The target is arsenate reductase from Sphingomonadales.

Target sequence: MKATIWHNPKCGTSRKTLAILEESGVDLTIIEYLKDGFNKEKLRQLIKEADMTPQSILRVRGTMAEELGLTKAGISEDAILDAMVQHPILVERPIVQTQKGVRLCRPQEKVHEIL

Starting minibinder: GKEEEEKIYKIVEEVFREVFEEQPKAGEPIKTPENADKFVEKLAKKLKKRGEEIKNIAKIVEDLLKIYLPGNPLMDEETRYNMADDVEDDYRQ

The two are predicted to dock like this:
């Protein structure tokens, strides 16, 4: 089974999710998304496959989300996605994709749903 | 209210001092991620034992960590925000 994790190594939940994946024996790809960023259409697809919206996966605390107006009622999904591509810190973490689906693994135990 | 928040602030302060004042055995390195994880685990346990719902946990933790971060080389801003998020998530489980 192949898995990809969009990982933040300074985040405890991200580290715990990574540990679960490593122990499960999956063929693992680790993306440090704060360095590598996201492709817009891939990010849109990940969010939809997680059964979420750009608004629901927006990281507000510790980011520029409010400064950029991304928390306002009526903001378009495309505006949030564009901002996430320009500022990857705006994406909640970690995101995991396997052949079984996509999850925001917050808490880390949600990763078991796609293993 | 404000009285409950003050009690929670004291709990957060006690756990932070307990975790970050503990040292590993001689010859072992101090690891910021390990101490952060210990803080999150211990704080979430203490808050759950209170039995009352606590709102704004991440905000309270973030505010207190800001007080301790000036001059603390073992913790940067991103680690602080991540710790606050993790405490709230563990508490809500």
């Amino acid at each position: 089974m192949k898995a990809t994790i969009w990982h933040n190594p300074k985040c405890g939940t991200s580290r715990k999710t990574l540990a679960i994946l490593e122990e499960s024996g999956v063929d693992l790809t680790i993306i440090e998304y704060l360095k590598d960023g996201f492709n817009k259409e891939k990010l849109r697809q990940l969010i939809k496959e997680a059964d979420m919206t750009p608004q629901s996966i927006l990281r507000v605390r510790g980011t520029m989300a409010e400064e950029l107006g991304l928390t306002k009622a009526g903001i378009s999904e495309d505006a949030i996605l564009d901002a996430m591509v320009q500022h990857p810190i705006l994406v909640e973490r970690p995101i995991v994709q396997t052949q079984k689906g996509v999850r925001l693994c917050r808490p880390q135990e949600k990763v078991h749903e796609i293993l | 209210g404000k009285e409950e928040e003050e009690k929670i602030y004291k709990i957060v302060e006690e756990v932070f001092r307990e975790v970050f004042e503990e040292q590993p055995k001689a010859g072992e390195p101090i690891k910021t991620p390990e101490n952060a994880d210990k803080f999150v685990e211990k704080l979430a346990k203490k808050l759950k034992k209170r039995g009352e719902e606590i709102k704004n946990i991440a905000k309270i933790v973030e505010d207190l960590l800001k007080i301790y971060l000036p001059g603390n080389p073992l913790m940067d801003e991103e680690t602080r925000y991540n710790m606050a998020d993790d405490v709230e998530d563990d508490y809500r489980q």

All structures and binding outcomes here are computed predictions, not laboratory measurements.

## Round 1: Y81L

What happens when Tyr81, on the binder's fourth helix, trades its aromatic ring for leucine?

Result: Y81L outperforms the starting design in silico and is carried forward. Leucine rests against the target's Gly62 as tyrosine did, and its backbone now hydrogen bonds to the target's Arg61. The smaller side chain may let the helix settle closer to this loop. Elsewhere, binder Asp89 stops packing against target Arg106 but keeps their salt bridge.

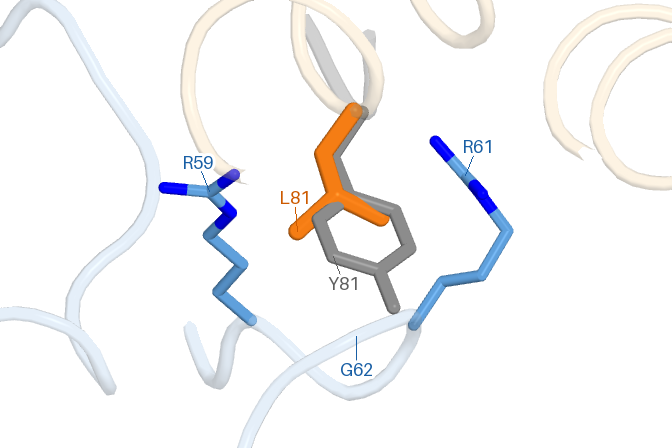
Y81L near target Arg59, Arg61 and Gly62, with the old side chain in gray, the new one in orange and target residues in blue. Throughout, dashed lines are the polar contacts of just the one model drawn; the discussion ignores those that don't recur across predictions.

## Round 2: D85E

Does it matter if Asp85, one turn along the same helix, grows by a carbon?

Result: D85E ranks worse than the best design so far, so aspartate stays. Asp85 forms salt bridges with the target's Arg61 and Arg93. Glutamate keeps Arg93 but swaps Arg61 for Arg106, and approaches the target's negatively charged Glu92. Binder Glu62 and Leu81 also lose their polar links to Arg61. The longer acid seems to put the charge in a less suitable place.

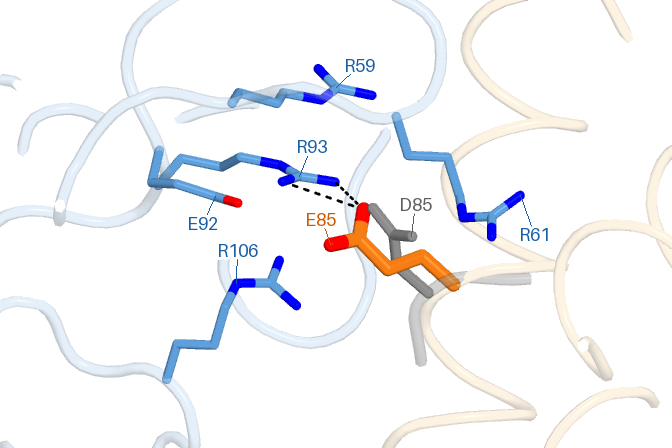
D85E among target Arg59, Arg61, Glu92, Arg93 and Arg106.

## Round 3: K31E

What does reversing the charge of Lys31, in a binder loop, do?

Result: K31E ranks about the same and is not kept. Neither lysine nor glutamate makes a lasting contact with the target, which probably explains the indifference.

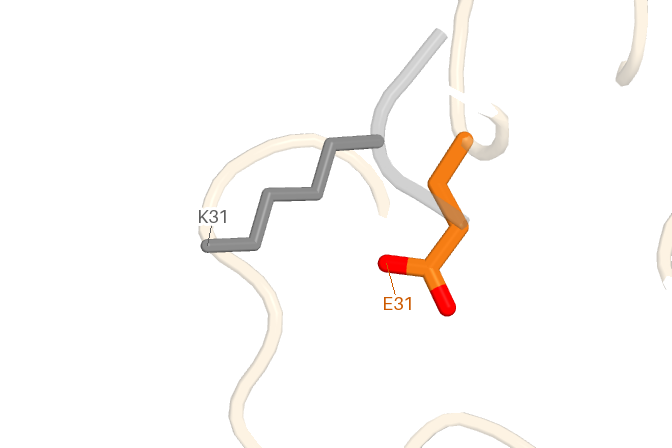
K31E, with no target residue near enough to show.

## Round 4: E78S

How does the design fare with a small, neutral serine replacing Glu78 on the fourth helix?

Result: With E78S the modelled interaction gets weaker, and the mutation is dropped. Glutamate hydrogen bonds to the target's Asn8, lies against its Lys10 and pairs with its Arg59. Serine only grazes Lys10, apparently lacking the reach and charge for the rest. Added packing between binder Asp86 and target Gly12 does not make up the difference.

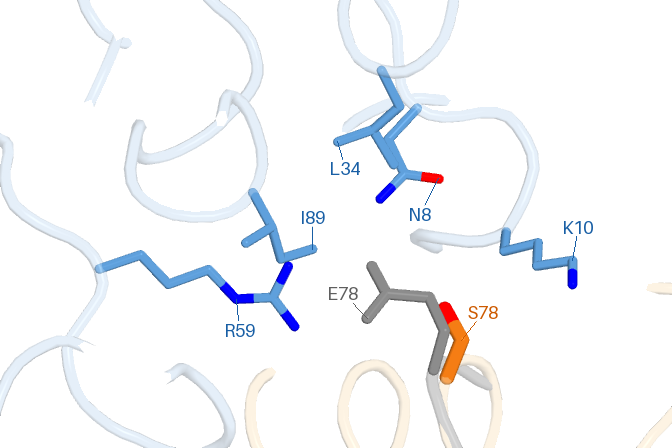
E78S with nearby target residues, including Asn8, Lys10 and Arg59.

## Round 5: T79V

What if the binder's neighbouring Thr79 becomes valine, similar in shape but nonpolar?

Result: T79V leaves the ranking essentially unchanged, and threonine stays. Valine packs against the target's Lys10, which threonine only brushes, but the closer contact brings no predicted benefit.

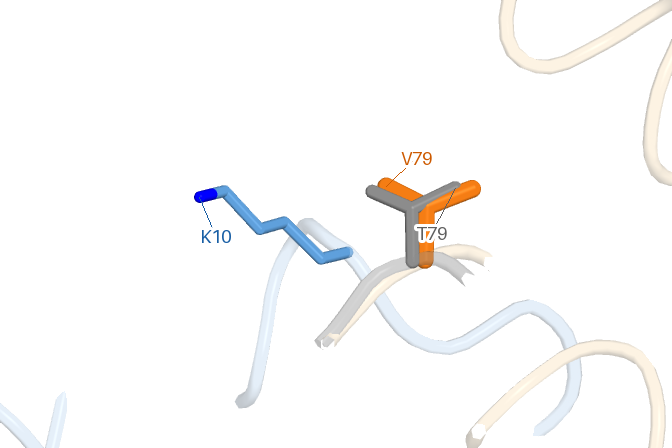
T79V beside target Lys10.

## Round 6: D37Q

On the binder's second helix, what comes of exchanging Asp37 for glutamine?

Result: D37Q underperforms in silico and is set aside. The salt bridge to the target's Arg15 becomes a hydrogen bond, without the pull of opposite charges. Farther off, binder Asn82 loses its hydrogen bond to the backbone of target Lys10, and binder Asp86 loses its hydrogen bond to target Thr13 and its salt bridge to Arg106. Asp37 may therefore help position the whole binder.

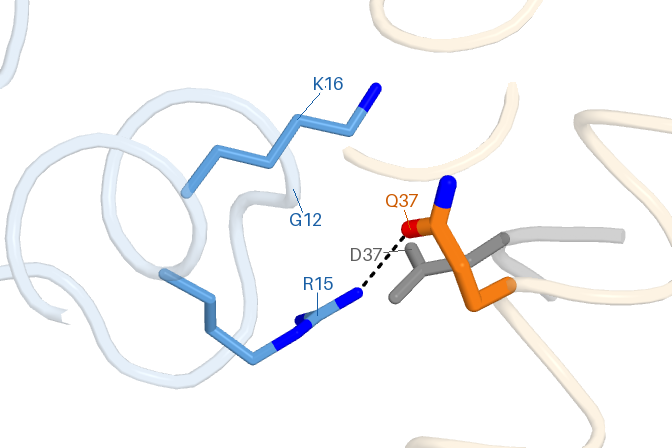
D37Q near target Gly12, Arg15 and Lys16.

## Round 7: N82D

With so many basic target residues nearby, how does an aspartate do in place of the fourth helix's Asn82?

Result: N82D ranks far worse and is discarded. Asn82 nestles against the target's Lys10 and Cys11, hydrogen bonding to the Lys10 backbone and to Arg93. With aspartate, the binder cannot be placed reliably, so there are no new contacts to compare. One plausible reading is that this spot needs a compact amide, which can donate a hydrogen bond as a carboxylate cannot.

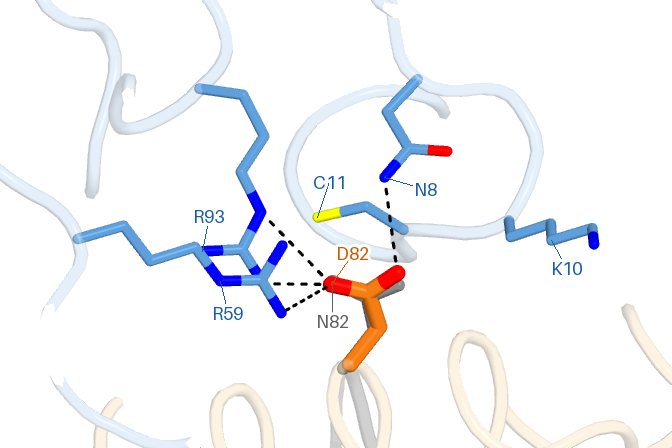
N82D with target Asn8, Lys10, Cys11, Arg59 and Arg93.

## Round 8: D89Q

What happens when Asp89, late in the binder's fourth helix, becomes glutamine?

Result: D89Q is predicted to stabilize the complex and joins Y81L in the best design so far. The salt bridge to the target's Arg106 gives way to packing against Arg106 and Pro107, plus a hydrogen bond to its Thr13. Reach appears to matter more than charge here, perhaps because binder Asp86 already pairs with Arg106.

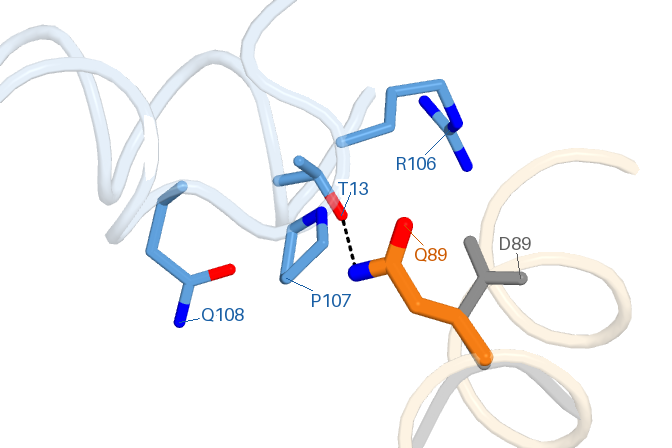
D89Q alongside target Thr13, Arg106, Pro107 and Gln108.

## Round 9: E62D

Does shortening Glu62 to aspartate, on the binder's third helix, make a difference?

Result: E62D performs about equally in silico and is not adopted. Both acids form a salt bridge with the target's Arg61, whose flexible side chain can presumably meet either length.

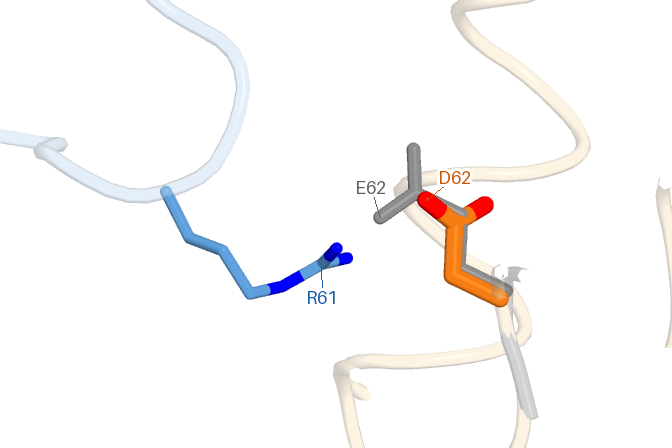
E62D next to target Arg61.

## Round 10: D76F

What if Asp76, in the loop before the binder's fourth helix, becomes phenylalanine?

Result: D76F is predicted to destabilize the complex, so Asp76 remains. Aspartate lies against the target's Lys10 and forms a salt bridge with it. The uncharged ring finds no consistent partner on the target, so it seems to offer nothing in exchange.

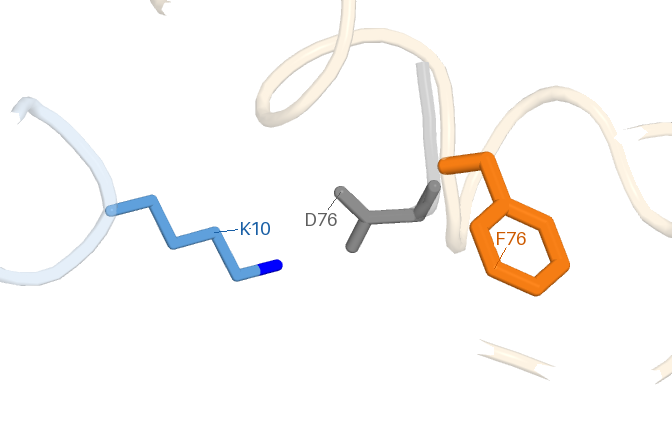
D76F and target Lys10.

## Round 11: P24K

How does the design respond to lysine in place of Pro24, in the binder's first helix?

Result: P24K outperforms the best design so far by a wide margin in silico and is kept. Neither residue holds a contact with the target, but new ones appear elsewhere. Binder Asp37 packs against target Lys16, while binder Asn82 and Gln89 hydrogen bond to target Arg59 and Arg106, respectively. Proline constrains the backbone and lacks the amide hydrogen used in helices, so replacing it may let the binder seat differently. Contacts at position 24 itself do not explain the gain.

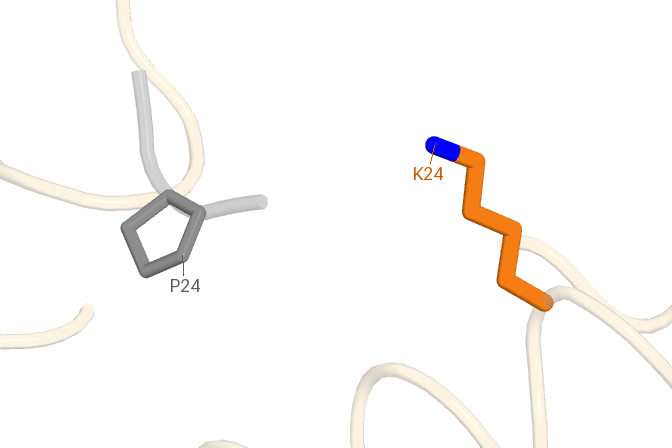
P24K, with the old binder overlaid on the new pose and no target residue close enough to draw.

## Round 12: D76N

Back at binder Asp76, what does its neutral look-alike, asparagine, do?

Result: D76N ranks worse and is left behind. Asparagine only skims the target's Lys10, losing the salt bridge and the packing. Since phenylalanine also underperforms, the negative charge is probably what counts here.

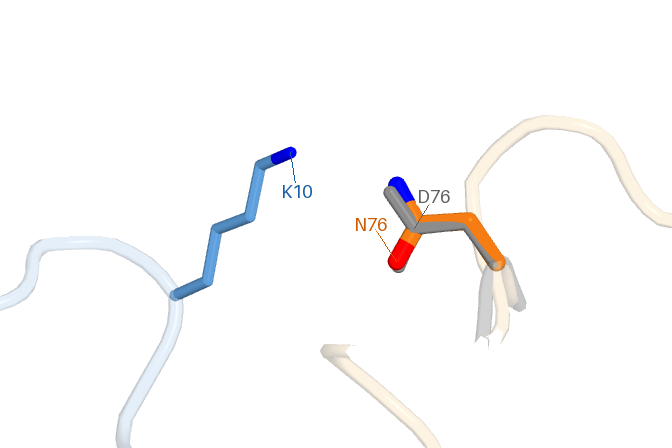
D76N near target Lys10.

## Round 13: E62D

With Lys24 now in the binder, does shortening Glu62 play out differently?

Result: E62D again ranks level with the best design so far, and glutamate stays. The salt bridge to target Arg61 persists. Binder Asn82 loses its hydrogen bond to target Arg59 at no evident cost, suggesting that this bond alone does not account for the effect of P24K.

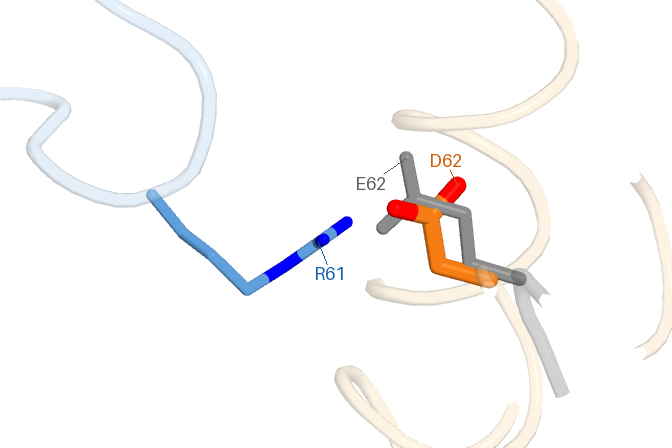
E62D shown with target Arg61.

## Round 14: N82Y

What happens when a large, aromatic tyrosine takes the place of binder Asn82?

Result: The modelled interaction gets weaker with N82Y, so asparagine is retained. Tyrosine presses against the target's Asn8, Lys10, Cys11, Arg59 and Arg93, and hydrogen bonds to Asn8. However, asparagine's hydrogen bonds to the Lys10 backbone, Arg59 and Arg93 disappear, and binder Glu78 loses its hold on Asn8 and Lys10. Broader packing seems a poor substitute for the small amide's polar network.

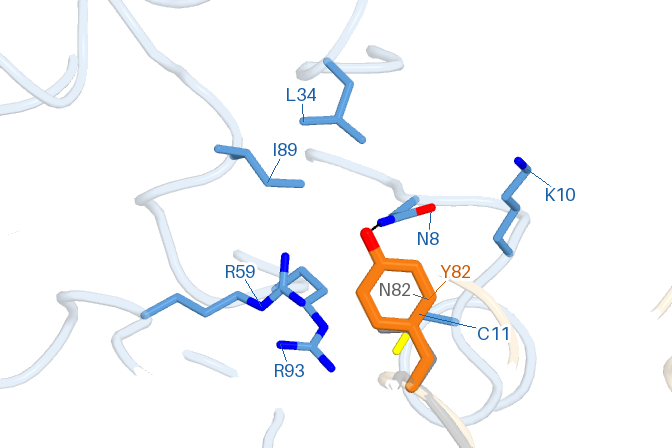
N82Y among target residues including Asn8, Lys10, Cys11, Arg59 and Arg93.

## Round 15: A84W

How does tryptophan fare at Ala84, on the binder's fourth helix?

Result: A84W underperforms heavily in silico and is rejected. Alanine only just reaches the target's Arg61, whereas tryptophan packs against Arg61 and Gly62. Meanwhile, binder Ala58 loses its packing with Arg61, and Glu62 its salt bridge. Binder Glu78 switches its salt bridge from target Arg59 to Lys10, and binder Asp85 gains one with target Arg106 but nears the like-charged Glu92. The bulky ring probably crowds Arg61 and shifts the surrounding pairings.

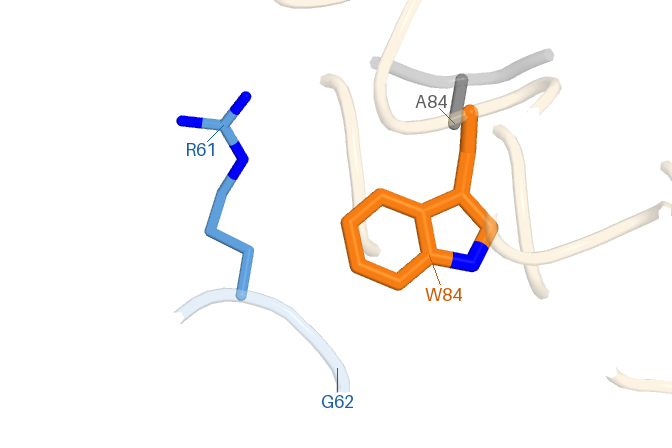
A84W beside target Arg61 and Gly62.

## Round 16: A84G

And if the same Ala84 loses its methyl group to become glycine?

Result: A84G ranks better and is carried forward. Glycine, like alanine, makes only glancing contact with target Arg61. Binder Asp86 loses its hydrogen bond to the backbone of target Thr13, and binder Gln89 its hydrogen bond to target Arg106, so the contacts do not explain the improvement. Extra room for Arg61 would fit both this outcome and tryptophan's, but that remains a guess.

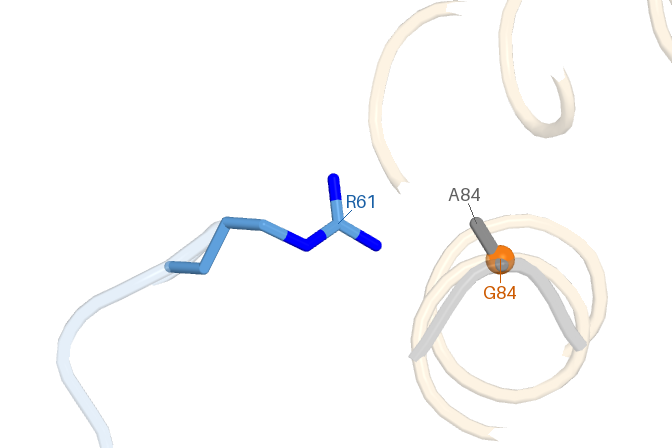
A84G next to target Arg61.

## What this target wants

The best design overall carries P24K/Y81L/A84G/D89Q. It ranks far better than the start, and its interface is predicted with confidence.

Final sequence: GKEEEEKIYKIVEEVFREVFEEQKKAGEPIKTPENADKFVEKLAKKLKKRGEEIKNIAKIVEDLLKIYLPGNPLMDEETRLNMGDDVEQDYRQ

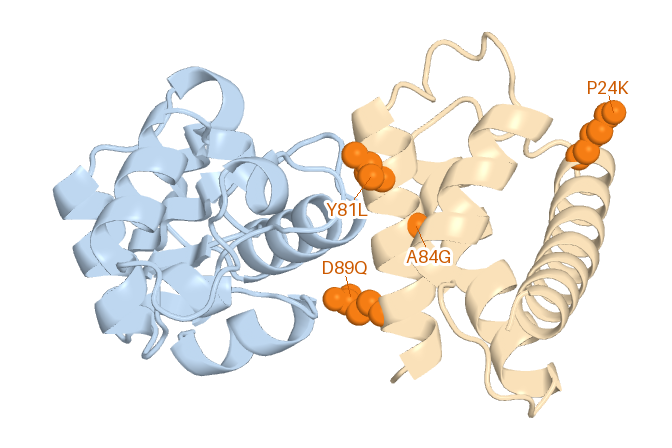
The final complex, with the target in pale blue, the binder in pale orange and side chains that differ from the start as orange spheres.

The predictions favor a binder that meets this basic surface with well-placed acids: Asp37 for the target's Arg15, Asp76 for its Lys10, Glu78 for its Arg59, and Asp85 for its Arg61 and Arg93. Either acid serves at binder position 62. Binder Asp86, never varied, engages the target's Gly12, Thr13 and Arg106.

Among these charges, the binder does best in silico with neutral amides at two positions: a compact asparagine at 82 and a longer glutamine at 89. The predictions also prefer leucine to tyrosine at 81, glycine at 84, and lysine to proline at 24, away from the interface. They argue against neutralizing binder positions 37, 76 or 78, lengthening Asp85, putting an acid or an aromatic ring at 82, and adding bulk at 84 beside the target's Arg61.